# Designing a nanobody against an MPN domain-containing protein

The target is an MPN domain-containing protein from Alphaproteobacteria: MKIEVSSNVVSMLLGEAQAAYPSECCGILLGTGARIVEARAARNVHDAPEQHFEIDPQALVDAHRAARQGGLQVLGYYHSHPNGLARPSSTDRAQAARDGSVWAIITADRITLWRSGDAGFEALPYEVAPR

The starting nanobody, numbered sequentially like the target: EVQLVESGGGTVQPGGSLRLSCEVSGTGFSIIGMGWDRQAPGKQRELVATILASGSTTYADSVKGRFAISRDKDKNTVYLEMNNLKPEDTAVYYCDVLVRYPGRSLPDLSWGQGTQVTVSS

Predicted starting complex, target first:
């Protein structure tokens, strides 16, 4: 089943990546089932933010507690690659988990999606929904 | 598997104090953050306090200055010191923990069965 990404999420992600350059932006993808309807920005708390990212743990706690209270579900994460690599880096692949989470990689002009499945990161086709 | 056991609840008069404890047990995970939420009769569950692995804390506005969250890193135990208790603090208080298991990218939130706090004259 294809993933849908709301058009406002696409615009937000591209804008955030531009604003954070040359640092990596990062955050949390929220939605229901196969539909990503919100991206929630988080501080990149990594010591070397131009080459790496670490999502602020407060944002992780907040998103998961909100989902428990009936809010949107955490579907995965995003981060930007200022170097233009439109696929998971070697570091991203080293942390791959077989949990089905969605990862969005943002470069200057595109967003690619990946599923962290049993075979590692697999490219994930998606459609942009108007809302 | 993560298990949480809350204790320290009870009945107190307005202005009184209680100290809640929550012991997190189990193996094979790392803790991202711990905290307390509460649910009063007929109301939605609400966040009370959070403490991150770093020691950073946050509080709901309704409890700032009266409640203090703390953690014993050696025991994986979180505490909630509740002072100047008011009738509106009456609720079931739930400890929760956000953990990360090796081989998973998404963390899991777990919570206990809750402990009753009653503030009544």
């Amino acid at each position: 089943m294809k993933i849908e990404v709301s058009s406002n999420v696409v615009s937000m992600l591209l804008g955030e990546a531009q604003a954070a350059y040359p640092s990596e932006c990062c955050g949390i993808l929220l939605g229901t089932g196969a539909r990503i309807v919100e991206a929630r920005a988080a501080r990149n708390v990594h010591d070397a933010p131009e080459q790496h990212f670490e999502i602020d743990p407060q944002a992780l706690v907040d998103a998961h507690r909100a989902a428990r209270q009936g809010g949107l579900q955490v579907l995965g994460y995003y981060h930007s690659h200022p170097n233009g690599l439109a696929r998971p880096s070697s570091t991203d692949r080293a942390q791959a988990a077989r949990d089905g989470s969605v990862w969005a990689i943002i470069t200057a002009d595109r967003i690619t999606l990946w599923r962290s499945g049993d075979a590692g990161f697999e490219a994930l086709p998606y459609e942009v929904a108007p809302r | 598997e993560v298990q949480l056991v809350e204790s320290g609840g009870g009945t107190v008069q307005p202005g009184g104090s209680l100290r809640l404890s929550c012991e997190v047990s189990g193996t094979g995970f790392s803790i991202i953050g711990m905290g307390w939420d509460r649910q009063a009769p007929g109301k939605q569950r609400e966040l009370v306090a959070t403490i991150l692995a770093s020691g950073s804390t946050t509080y709901a506005d309704s409890v700032k200055g009266r409640f203090a969250i703390s953690r014993d890193k050696d025991k994986n135990t979180v505490y909630l010191e509740m002072n100047n208790l008011k009738p509106e603090d009456t609720a079931v208080y739930y400890c929760d923990v956000l953990v990360r298991y090796p081989g998973r990218s998404l963390p899991d939130l777990s919570w206990g069965q809750g402990t009753q706090v009653t503030v009544s004259s």

All structures and outcomes here are computed predictions, not assay results.

## Trial 1: R104K and L106N

What do R104K and L106N do in the binder's CDR3? Predicted affinity rises, and this pair becomes the baseline. K104 rests against target A97, which the arginine only grazed. N106 keeps the leucine's packing on target Y77 and backbone hydrogen bond to D99, and adds a hydrogen bond to Y77. Either mutation could be responsible.

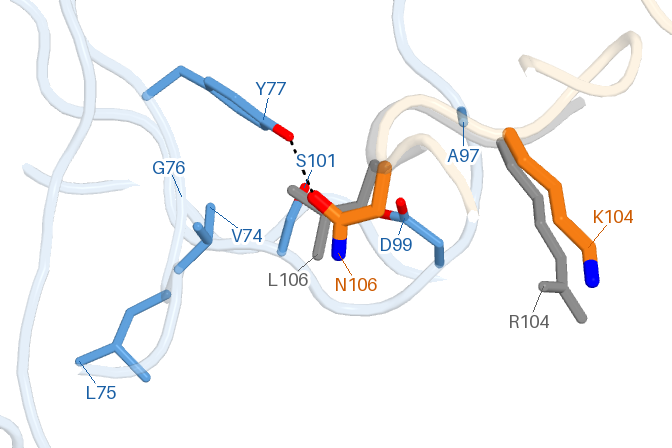
R104K and L106N near target Y77, A97 and D99, with old side chains gray, new ones orange and target residues blue. Each close-up shows one of several predicted models, with close polar atoms joined by dashes; the text goes by what most predictions agree on, which may be fewer bonds.

## Trial 2: D96E

How does the longer acid of D96E fare in CDR3? It is expected to be a much weaker binder, so D96 stays. The aspartate forms a salt bridge with target R65, while the variant cannot be placed reliably. Charge is preserved, suggesting that reach matters.

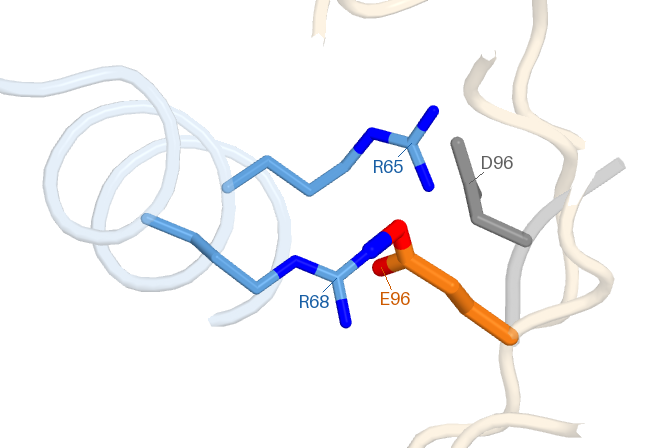
D96E beside target R65 and R68.

## Trial 3: S105N

What follows from S105N in CDR3? Predicted affinity is essentially unchanged, and the baseline keeps serine. S105 only brushes the target, whereas N105 forms a backbone-to-backbone hydrogen bond with target Q95 and packs against Q95 and W103. Extra contacts need not bring a gain.

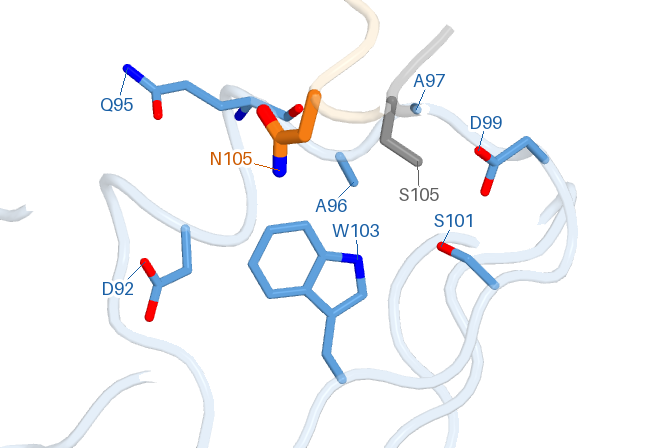
S105N near target Q95 and W103.

## Trial 4: N106R and P107W

What happens when N106R and P107W enlarge neighboring CDR3 residues? Predicted affinity rises sharply, and both are carried forward. R106 trades the asparagine's bonds to target Y77 and D99 for packing on A97. Where proline lay against target H64, W107 meets L60, Y77 and W103, and binder K104 and S105 now engage target Q95. The broad indole plausibly suits this hydrophobic patch, though its contribution is not isolated.

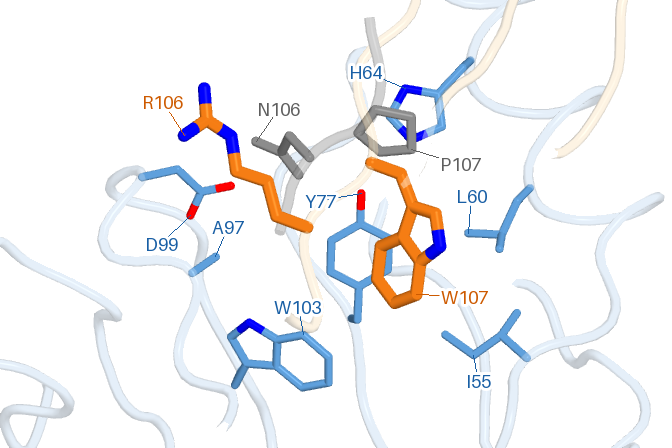
N106R and P107W among target L60, H64, Y77, A97 and W103.

## Trial 5: G33Y and W107V

How do G33Y in CDR1 and W107V in CDR3 work together? The pair is computed to be highly unfavorable and is dropped. No dependable binding geometry emerges. Valine may be too small for the tryptophan's patch, or tyrosine too bulky where glycine skims target V61.

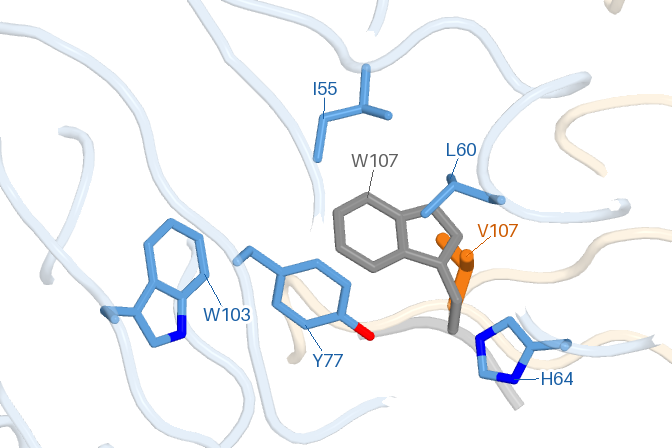
W107V facing target L60, Y77 and W103.

## Trial 6: G103H and L109D

What is the effect of G103H and L109D in CDR3? Predicted affinity falls steeply, leaving the baseline in place. Binder residue 103 hardly meets the target either way. L109 lies against target H64, R65 and R68; aspartate keeps H64 and forms a salt bridge with R68 but leaves R65. The lost nonpolar packing may outweigh the new bridge, or histidine may strain the loop.

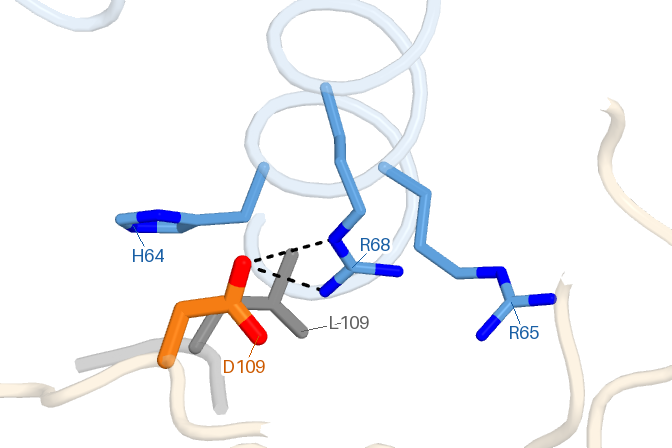
L109D beside target H64, R65 and R68.

## Trial 7: R100L and K104L

What if R100L and K104L replace two CDR3 charges with leucine? The result is expected to be a far weaker binder and is set aside. Its placement is uncertain. In the baseline, R100 grazes target Q95, and K104 packs against Q95 near the like-charged R98. Any relief of repulsion seems insufficient, perhaps because these positions prefer polar residues.

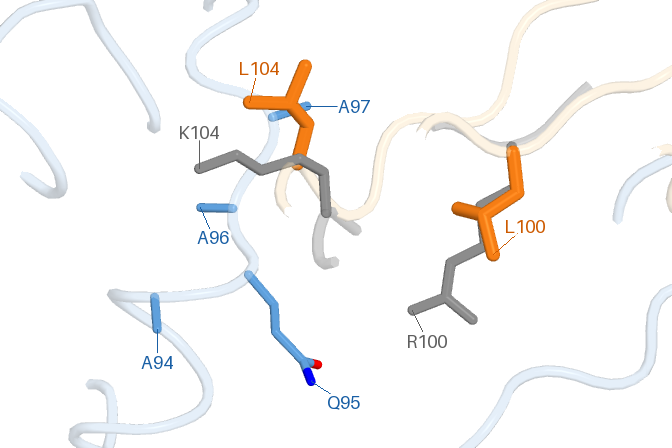
R100L and K104L near target Q95 and A97.

## Trial 8: G33N and L52I

Where do G33N in CDR1 and L52I in CDR2 lead? Predicted affinity falls heavily, and neither is kept. The model settles on no reliable complex. Isoleucine's earlier branch might disturb the leucine's fit against target Q58 and V61, or position 33 may lack room for a side chain.

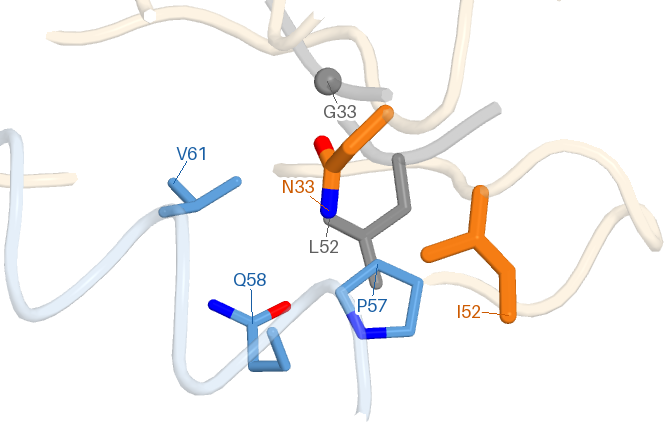
G33N and L52I near target P57, Q58 and V61.

## Trial 9: I32L and G35Y

How does CDR1 respond to I32L and G35Y? The combination is computed to be strongly unfavorable, so the baseline stands. L32 loosens the isoleucine's contact with target P57. Y35 packs against target V61 and R65, which glycine scarcely reached, but the backbone hydrogen bonds from binder W36 and A49 to R65 vanish. The ring may displace that arginine.

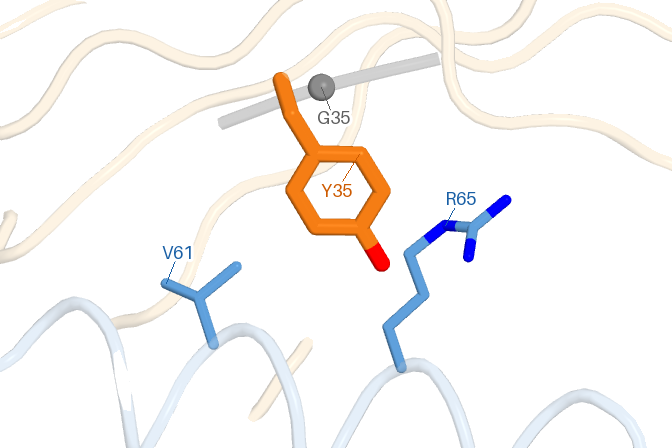
G35Y beside target V61 and R65.

## Trial 10: D96Q

What does the neutral amide of D96Q do? Predicted affinity falls a long way, and aspartate remains. Q96 loses the salt bridge and packing with target R65. Binder D37 switches its bridge from target R68 to R65, while W36 loses its backbone bond to R65. Together with D96E, this suggests that position 96 needs a short acid.

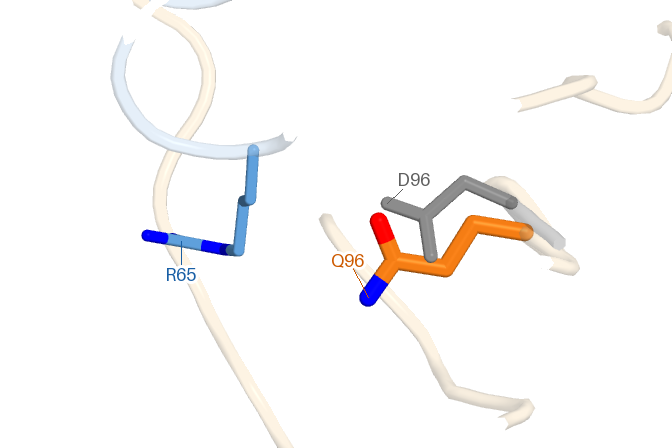
D96Q beside target R65.

## Trial 11: L98F and S105T

What comes of L98F and S105T in CDR3? This variant is expected to be a weaker binder and is not retained. Both residues keep their target partners: L60, V61 and H64 for F98, and Q95 and W103 for T105. However, binder L47 and A49 lose contact with target R65, so the added bulk may shift the framework.

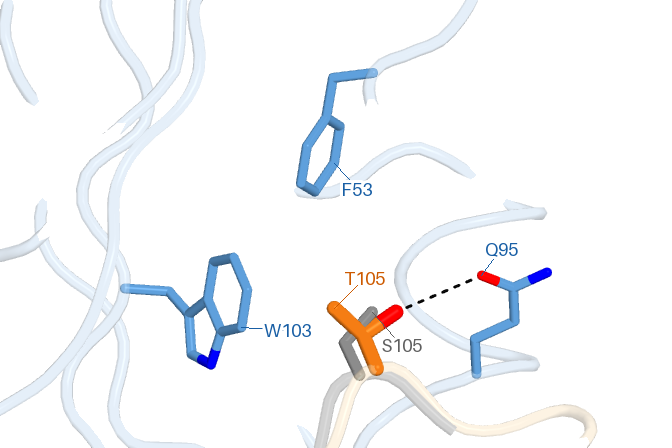
S105T near target F53, Q95 and W103.

## Trial 12: T50Y and D96V

How do T50Y in CDR2 and D96V in CDR3 compare with the baseline? They are computed to be very unfavorable and are discarded. The variant has no trustworthy docked position. T50 hydrogen-bonds to target R65 and D96 pairs with its charge, so replacing both probably leaves that arginine poorly accommodated.

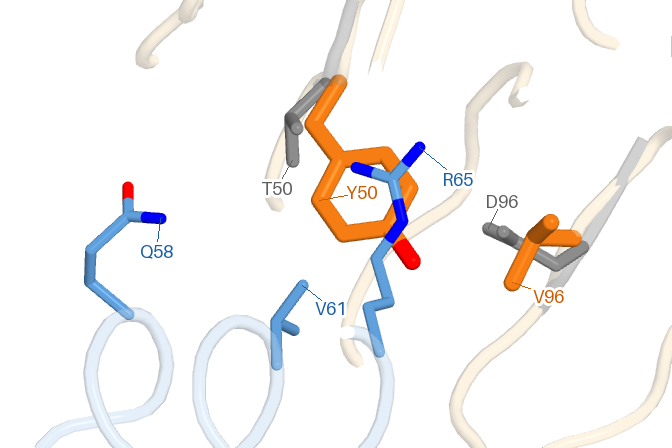
T50Y and D96V, overlaid on the earlier design's pose, near target Q58, V61 and R65.

## Trial 13: I32M

What does I32M do alone in CDR1? Predicted affinity falls markedly, so isoleucine stays. Both side chains pack against target P57, and the contacts do not explain the loss.

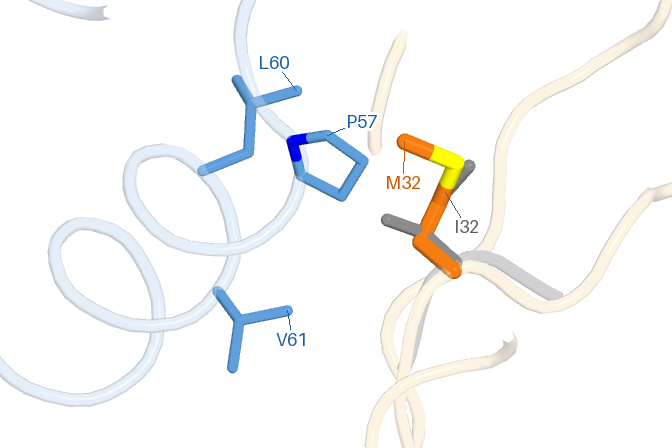
I32M near target P57, L60 and V61.

## Trial 14: K104R and W107G

What do K104R and W107G bring to CDR3? A much weaker binder is expected, and the baseline holds. The predicted arrangement is unreliable. Arginine retains the lysine's charge near target Q95 and R98, while glycine removes the ring that covered L60, Y77 and W103. That removal is the likelier cause, although it is not tested alone.

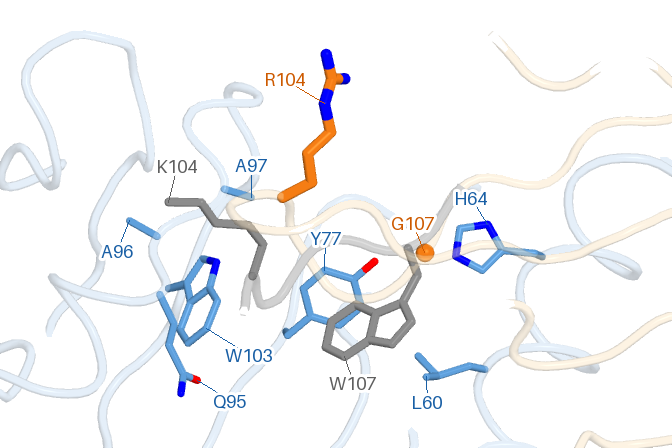
K104R and W107G near target L60, Y77, Q95 and W103.

## Trial 15: S105N

How does S105N fare with R106 and W107 beside it? Predicted affinity rises, and the mutation is kept. Like serine, N105 packs against target W103 and bonds to Q95, including backbone to backbone. Binder D37 gains a hydrogen bond to target Q69, but the local contacts offer no clear explanation. The same mutation was neutral in trial 3, so its value appears to depend on its neighbors.

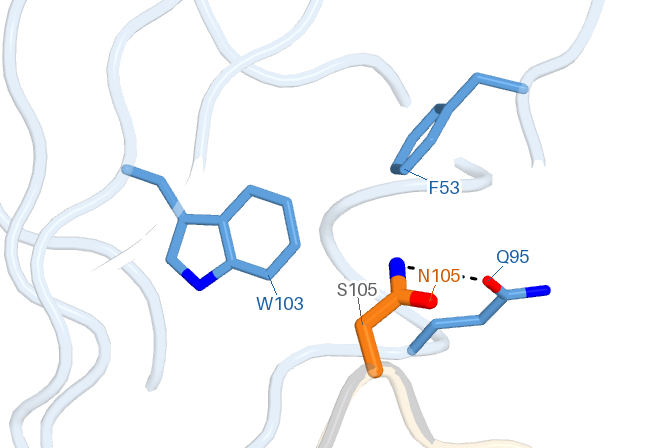
S105N beside target F53, Q95 and W103.

## The resulting design

The best design combines R104K, S105N, L106R and P107W. Its interface is modelled confidently, and its predicted affinity is far above that of the start.

Its sequence is: EVQLVESGGGTVQPGGSLRLSCEVSGTGFSIIGMGWDRQAPGKQRELVATILASGSTTYADSVKGRFAISRDKDKNTVYLEMNNLKPEDTAVYYCDVLVRYPGKNRWDLSWGQGTQVTVSS

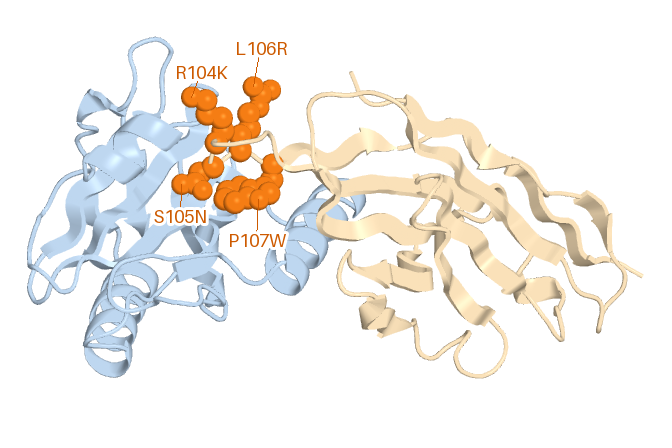
The final complex, with the target pale blue, the binder pale orange and side chains that differ from the start as orange spheres.

## What this target wants

The predictions favor a polar cradle for target R65: a short acid at binder position 96, a hydrogen bond from T50, and backbone bonds from W36 and A49. Nearby, binder D37 pairs with target R68.

They also favor a large aromatic at binder 107 against target L60, Y77 and W103, with asparagine at 105 engaging Q95, and K104 and R106 alongside. Aliphatic binder residues complete the interface: I32 on target P57, L52 on Q58 and V61, L98 on L60, V61 and H64, and L109 on H64, R65 and R68.

Avoid lengthening or neutralizing binder D96, or replacing I32 with methionine. Shrinking W107, enlarging G33 or G35, and putting an acid at 109 also look unfavorable, though that evidence comes only from paired mutations.